Scientist: What stands out at this site on the target, a STAS domain-containing protein from Myxococcota?

Colleague: A leucine that sits on a helix among three arginines, a greasy spot in positively charged surroundings. The structures and binding changes we discuss are all computed from modelled interfaces, and none is measured.

Scientist: Here is the target sequence: MSTKYSVNVDIGKRTVFVRMKGVFNDIDMRKWSEIYRQATSPLAGKKHMIIADMRGMKASHPSVAEIMGAEIGYARRHGVVLCAHISDDTVQRLQAARVCRQNSTGDDVTVDVVSLEEALKVVTEASHLLDDTTPLKSIRMPLAK

And here is the starting design, a 63-residue minibinder: SDEEELRRLAAEVGSEEKARELMREYRVVVEAFENGIIDEELMQLLIDDVMEAARAAIEARRQ

Predicted structure:
């Protein structure tokens, strides 16, 4: 069991709880990516939310951050409609925002908050997005170019 | 300098709160570099992102 990260899924609320802390190298990030995809597979292709608790996470080397970016793209293509990102480090938050922007297809669904309480409020207030019948655009888009 | 340019952009965003936040973010990024937490390449990328956020806020205000 890793102390750097965890992924827990509440299928009934269609919400994924991600915890990441400390400094990630490429091995850590690739293992997290594998675990994220395994844990979230029941929700893949269905609209869902993420609460990403990254308190205590530090900025990563840009090449390591690119691995996270691929997972952000995966998540958007497979149904994420809102991500509440909990951060306590300005540099980490700015890097995460950069990675999210680079890996979103036209819109960024991440909301930065400072506490779990705020994250839960944001997710609850946006719960109507789970019932929106608008198709997920990014599922069908090729990434040519 | 990047600081002078950001201060100029921040003055145009139309919100004193937004302007202070932009300047704070810039300072924290530079301090992280000066303290050896990030390298110069990452510092410059994040400064560029702060500058672009300021420009986007100015553009949004014009609409």
């Amino acid at each position: 069991m890793s102390t750097k990260y965890s992924v827990n899924v509440d299928i009934g609320k269609r919400t994924v709880f991600v915890r990441m802390k400390g400094v990630f190298n490429d091995i850590d990030m690739r293992k997290w990516s594998e675990i994220y995809r395994q844990a979230t597979s029941p929700l893949a292709g269905k609209k869902h939310m993420i609460i990403a608790d990254m308190r205590g996470m530090k900025a990563s080397h840009p090449s390591v951050a690119e691995i996270m970016g691929a997972e952000i793209g995966y998540a958007r293509r497979h149904g994420v409609v809102l991500c509440a990102h909990i951060s306590d480090d300005t540099v980490q938050r700015l890097q995460a925002a950069r990675v999210c922007r680079q890996n979103s297809t036209g819109d960024d669904v991440t909301v930065d908050v400072v506490s779990l309480e705020e994250a839960l409020k944001v997710v609850t207030e946006a719960s109507h997005l789970l019932d929106d019948t608008t198709p997920l655009k990014s599922i069908r888009m090729p990434l040519a170019k | 300098s990047d600081e002078e340019e950001l201060r100029r952009l921040a003055a145009e965003v139309g919100s004193e709160e937004k302007a202070r936040e932009l300047m704070r973010e810039y300072r924290v990024v530079v301090e992280a570099f000066e303290n050896g937490i990030i390298d110069e390449e990452l510092m410059q990328l994040l400064i560029d992102d702060v500058m672009e956020a300021a420009r986007a806020a100015i553009e949004a205000r014009r609409q």

How do they meet?

Colleague: From the binder's second helix, Arg24 hydrogen-bonds to target Thr90, Val28 rests against that same threonine, and Glu25 forms a salt bridge with target Arg93. Binder Glu25 and Leu46 both touch the leucine, target Leu94, while Ile38 in a binder loop covers target Val91. On the binder's third helix, Leu45 lies against target Arg98, and Asp49 pairs with target Arg98 and Arg101. Each step makes one mutation in the template, our best design so far.

Scientist: What does V28A do, in the second helix?

Colleague: It is predicted to boost binding greatly, and it becomes the template. Alanine still touches target Thr90. Elsewhere, a backbone hydrogen bond appears between binder Leu45 and target Arg98, while binder Arg24 loses both its hydrogen bond to Thr90 and its closeness to the like-charged target Arg93. The smaller side chain may let the helices settle together more comfortably.

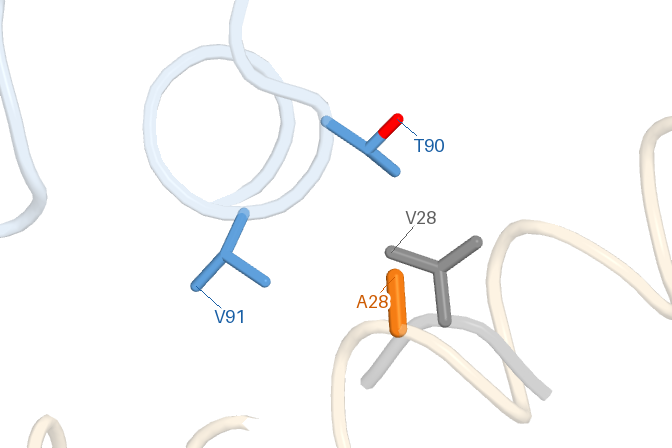
V28A beside target Thr90 and Val91, with the old side chain in gray, the new one in orange and target residues in blue. Here and below, any dashes link polar atoms that lie close in one sampled model; the text follows the consensus of the predictions, so the two can differ.

Scientist: How about L42N, in the third helix?

Colleague: Predicted affinity falls sharply. The leucine only grazes target Ser60, Pro62 and Gln95, and the asparagine sits against Pro62. Those contacts hardly explain such a loss, though leucine may support the binder's helix or exclude water better than a short polar amide.

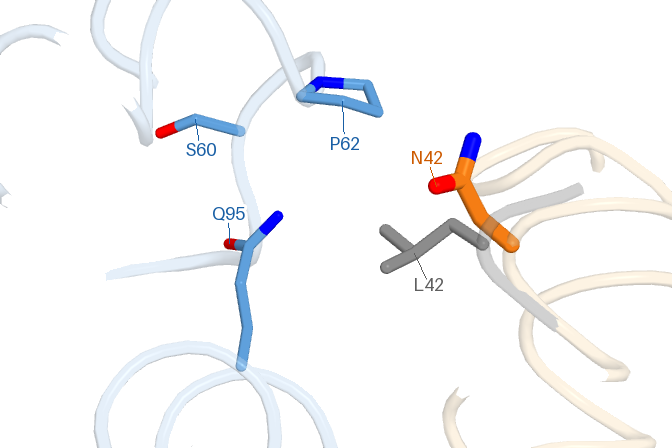
L42N with target Ser60, Pro62 and Gln95.

Scientist: And I38Y, in the loop?

Colleague: That is a much poorer predicted binder. Isoleucine makes a nonpolar contact with target Val91, whereas with tyrosine the model finds no reliable docking arrangement. The ring may be too large for the space, but the new contacts are unknown.

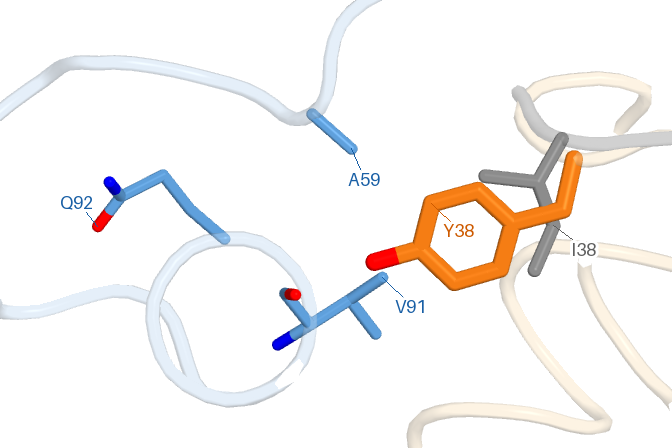
I38Y laid onto the earlier design's pose, with target Ala59, Val91 and Gln92.

Scientist: What happens with E25N?

Colleague: It is predicted to diminish binding. Glutamate lies against target Thr90 and Leu94 while forming its salt bridge with Arg93. Asparagine keeps Leu94 but loses Thr90, and offers Arg93 only a hydrogen bond. A shorter, neutral side chain seems an incomplete substitute for the acid.

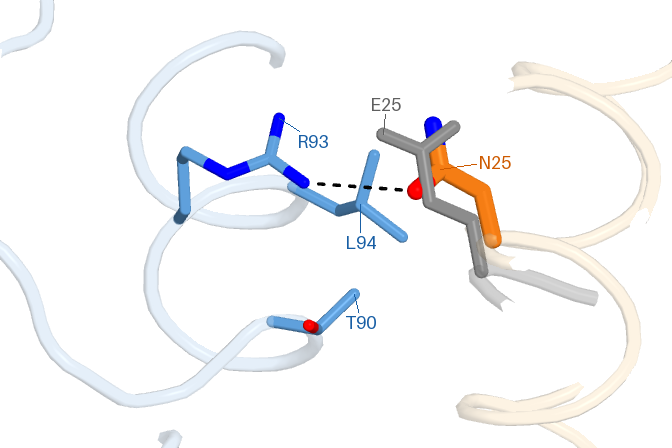
E25N with target Thr90, Arg93 and Leu94.

Scientist: Take A32I, further along the second helix.

Colleague: Predicted affinity drops a long way. Alanine just brushes target Val91, and the isoleucine variant has no trustworthy placement on the target. Isoleucine branches right beside the backbone, which could be awkward where the surfaces come close.

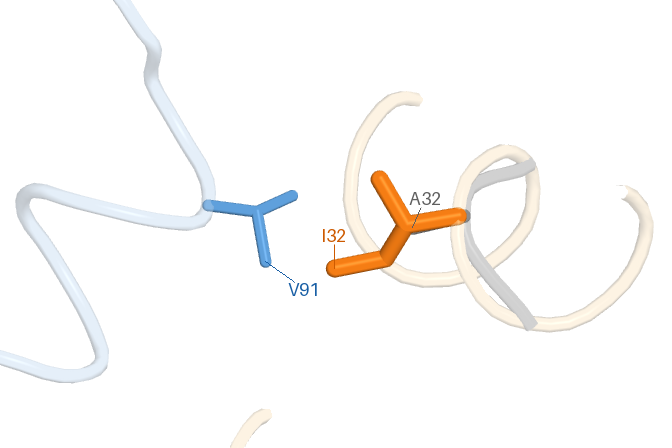
A32I laid onto the earlier design's pose, with target Val91.

Scientist: Where does L45Q leave us?

Colleague: With a better predicted binder, so the template is now V28A+L45Q. Glutamine lies against target Arg98 as leucine does, although the backbone hydrogen bond to that arginine is absent in this model. The contacts don't account for the gain. Possibly a polar amide suits these charged surroundings better.

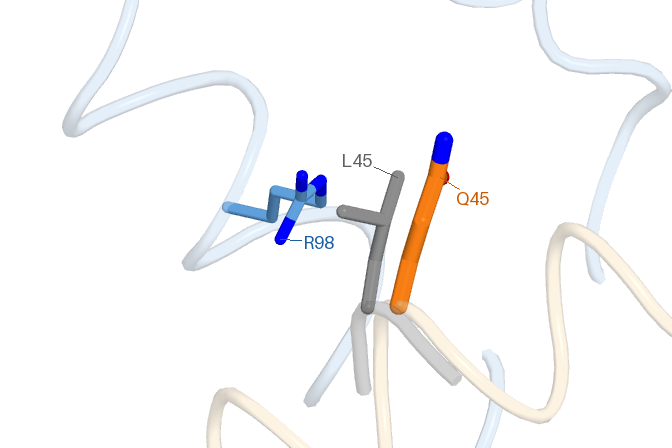
L45Q with target Arg98.

Scientist: What about D49W, a turn further on?

Colleague: The mutation is predicted to diminish binding severely. Aspartate forms salt bridges with target Arg98 and Arg101, and with tryptophan the binder's position becomes uncertain. An indole can stack on arginine, but it can't balance the charge, and its bulk may get in the way too.

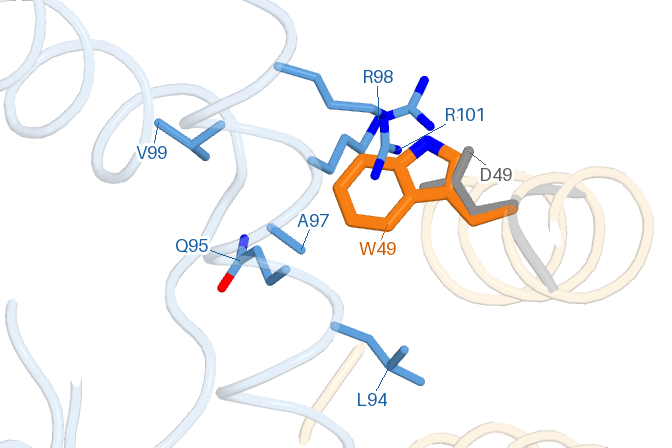
D49W laid onto the earlier design's pose, with target Leu94, Gln95, Ala97, Arg98, Val99 and Arg101.

Scientist: Does E41Q change anything?

Colleague: Predicted affinity stays about level, and the template keeps its glutamate. Neither side chain makes a consistent contact with the target here, which fits the charge at this third-helix position mattering little.

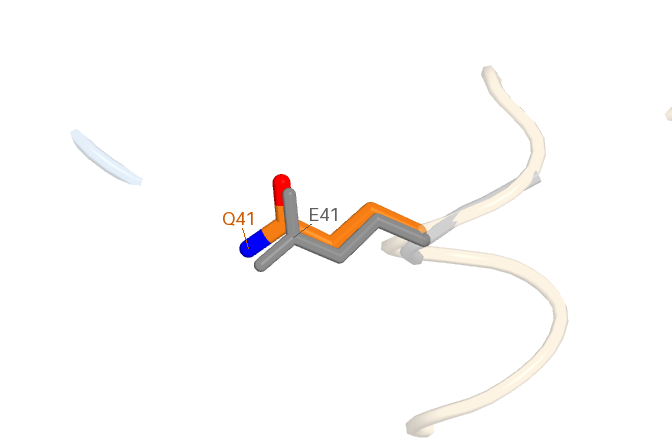
E41Q, with no target residue close enough to be drawn.

Scientist: Back at position 32, how does A32Y fare?

Colleague: It is a poorer predicted binder, though the loss is smaller than with isoleucine. Tyrosine goes beyond alanine's glancing touch, settling against target Val91 and hydrogen-bonding to target Asp89. But binder Ile38 loses its own contact with Val91, so the ring may simply displace a useful neighbour. Size alone can't explain both results at this position, since the larger replacement does less harm.

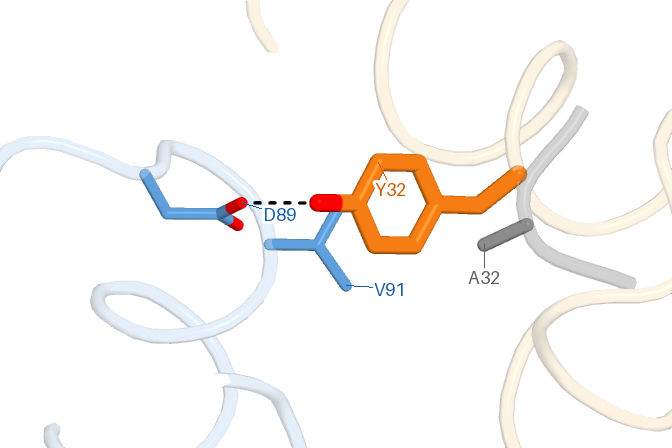
A32Y with target Asp89 and Val91.

Scientist: And L46W, in the third helix?

Colleague: Predicted affinity falls steeply. The binder's leucine meets target Leu94, a pairing of two aliphatic side chains, and the tryptophan variant yields no dependable complex. Tryptophan is hydrophobic too, so I suspect its size and shape are the trouble.

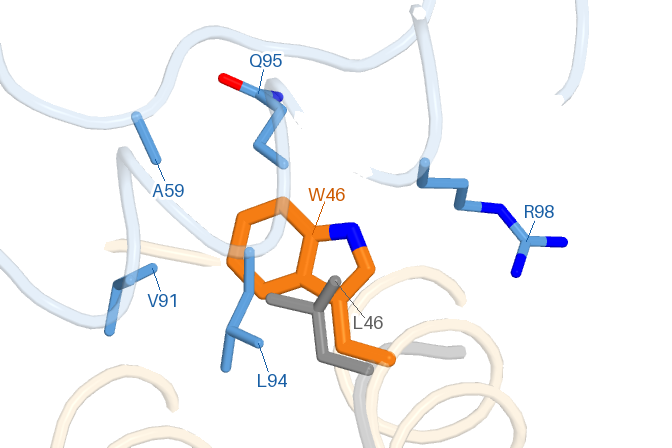
L46W laid onto the earlier design's pose, with target Ala59, Val91, Leu94, Gln95 and Arg98.

Scientist: What comes of D49E?

Colleague: A poorer predicted binder. Glutamate keeps the salt bridge to target Arg101 and lies along target Ala97 and Arg98, but aspartate's salt bridge to Arg98 is gone. The extra methylene apparently carries the carboxylate past the spot where it can serve both arginines. Taken with tryptophan, that suggests charge and reach both count.

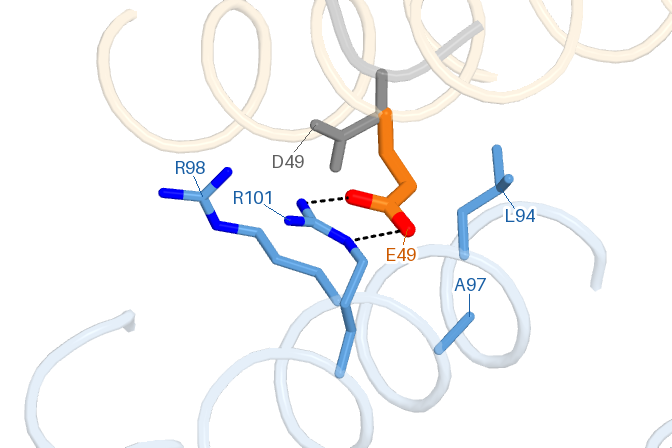
D49E with target Leu94, Ala97, Arg98 and Arg101.

Scientist: How does E25V compare with the template?

Colleague: It is predicted to diminish binding greatly. Valine preserves glutamate's contacts with target Thr90 and Leu94 but has nothing to offer Arg93. Asparagine, which keeps a hydrogen bond there, loses less, so a polar partner for that arginine looks important.

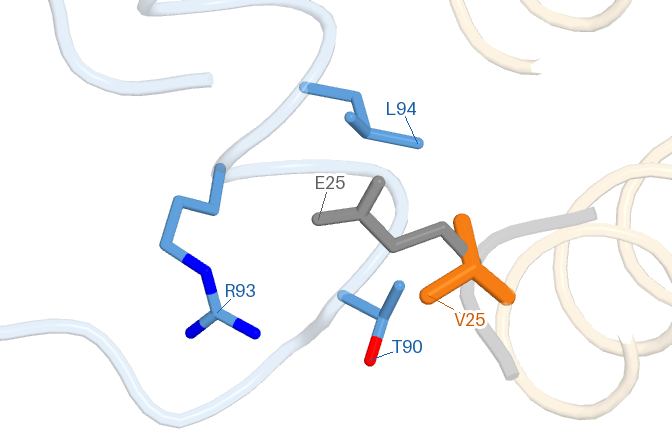
E25V with target Thr90, Arg93 and Leu94.

Scientist: And E25R?

Colleague: Predicted affinity plunges. Of glutamate's contacts, only the one with target Leu94 survives. Thr90 is lost, and the salt bridge gives way to a positive charge near target Arg93, which probably repels it.

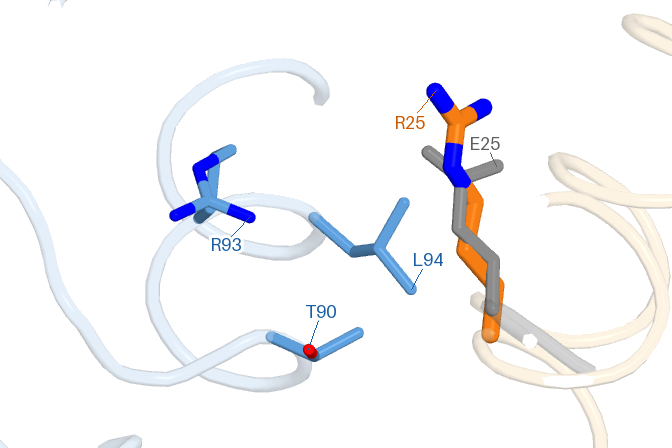
E25R with target Thr90, Arg93 and Leu94.

Scientist: What does A28L give?

Colleague: A far poorer predicted binder. Leucine touches target Thr90 just as alanine does, so the contact itself doesn't distinguish them. With valine also well behind alanine, the likely reading is that a bigger side chain here holds the helices apart.

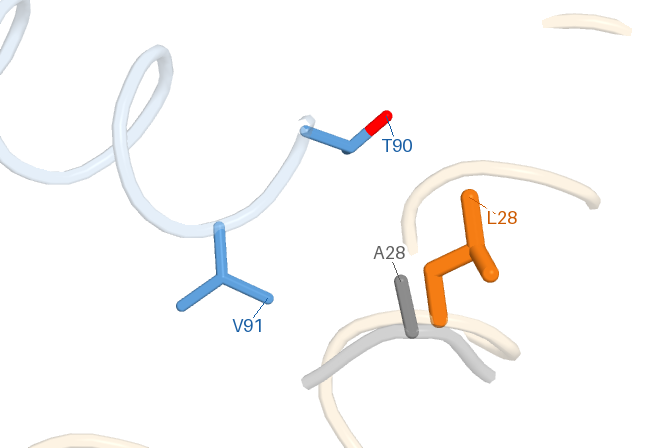
A28L with target Thr90 and Val91.

Scientist: What is the outcome of L46K?

Colleague: It is predicted to diminish binding heavily. In place of leucine's contact with target Leu94, we get a binder that the model can't position with any certainty. Lysine would bring a positive charge to a nonpolar spot flanked by arginines. Together with tryptophan, it points to a need for a hydrophobic side chain of moderate size.

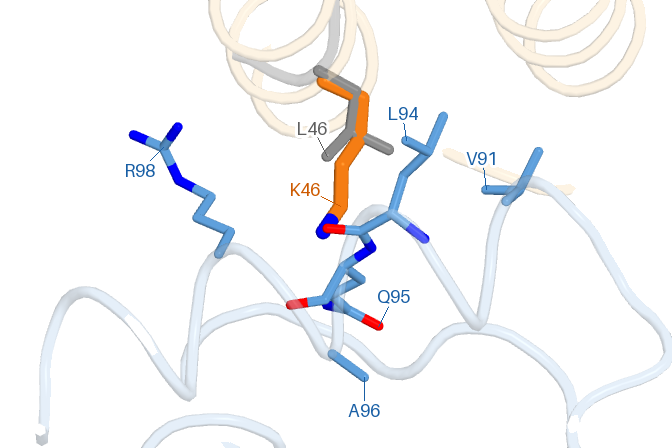
L46K laid onto the earlier design's pose, with target Val91, Leu94, Gln95, Ala96 and Arg98.

Scientist: How about E25Y?

Colleague: Here predicted affinity falls by a wide margin. Tyrosine covers target Thr90 and Leu94, as glutamate does, but the salt bridge to Arg93 disappears. As with valine, nonpolar contact doesn't seem to make up for leaving that arginine unpaired.

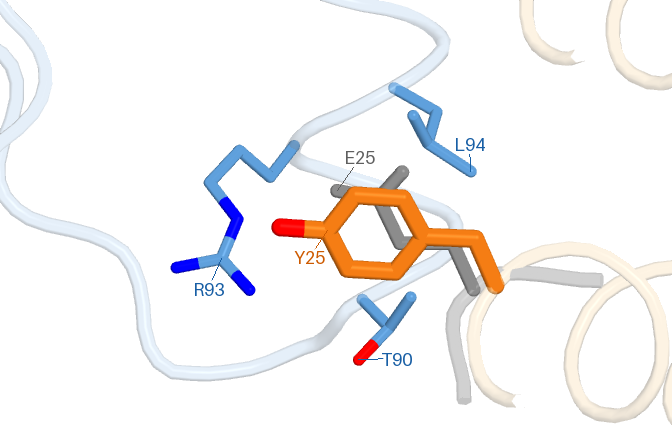
E25Y with target Thr90, Arg93 and Leu94.

Scientist: And D39I, in the loop?

Colleague: That is predicted to boost binding, and it joins the template. Aspartate has no lasting contact with the target, whereas isoleucine nestles against target His61 and Pro62, whose rings offer a surface for a nonpolar side chain. Binder Arg24 also regains its hydrogen bond to target Thr90, along with its closeness to Arg93. The added packing plausibly helps by extending the interface.

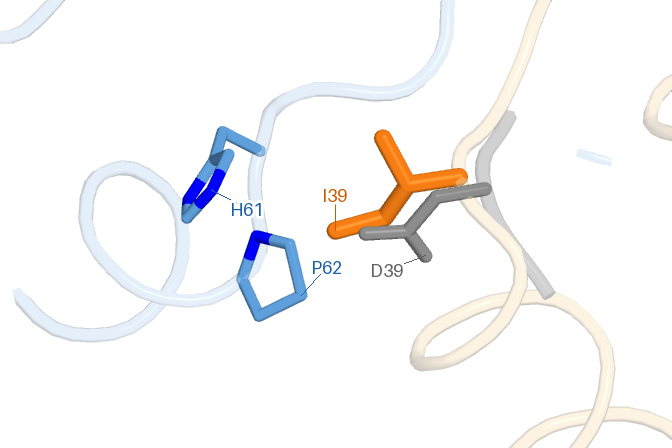
D39I with target His61 and Pro62.

Scientist: Which design comes out best overall?

Colleague: V28A+L45Q+D39I, a far better predicted binder than the starting design, with a confidently modelled interface. In it, binder Gln45 shows the backbone hydrogen bond to target Arg98, Glu41 touches target Pro62, and Leu42 and Leu46 both contact target Gln95.

Its sequence is: SDEEELRRLAAEVGSEEKARELMREYRAVVEAFENGIIIEELMQQLIDDVMEAARAAIEARRQ

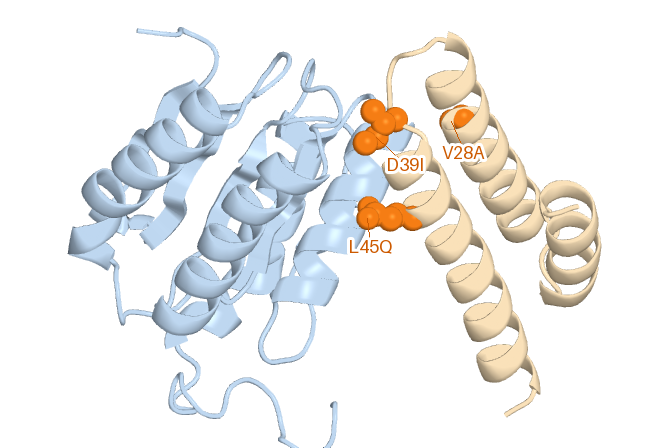
The whole final complex, with the target in pale blue, the binder in pale orange and the side chains that differ from the start as orange spheres.

Scientist: So what does this target want from a binder?

Colleague: The predictions favor acids of the proper length facing its arginines: binder Glu25 for target Arg93, and binder Asp49 for target Arg98 and Arg101. They also favor medium-sized aliphatic side chains, with binder Leu46 on target Leu94, Ile38 on Val91, Ile39 on His61 and Pro62, and Leu42 near Gln95. Alanine is preferred at binder positions 28 and 32, close to target Thr90 and Val91. Glutamine does better than leucine at 45, and 41 accepts either acid or amide.

The things to avoid, by these predictions, are extra bulk at binder positions 28 and 32, aromatic rings at 38 and 46, asparagine at 42, positive charge at 25 or 46, and any replacement that gives up a salt bridge to the target's arginines.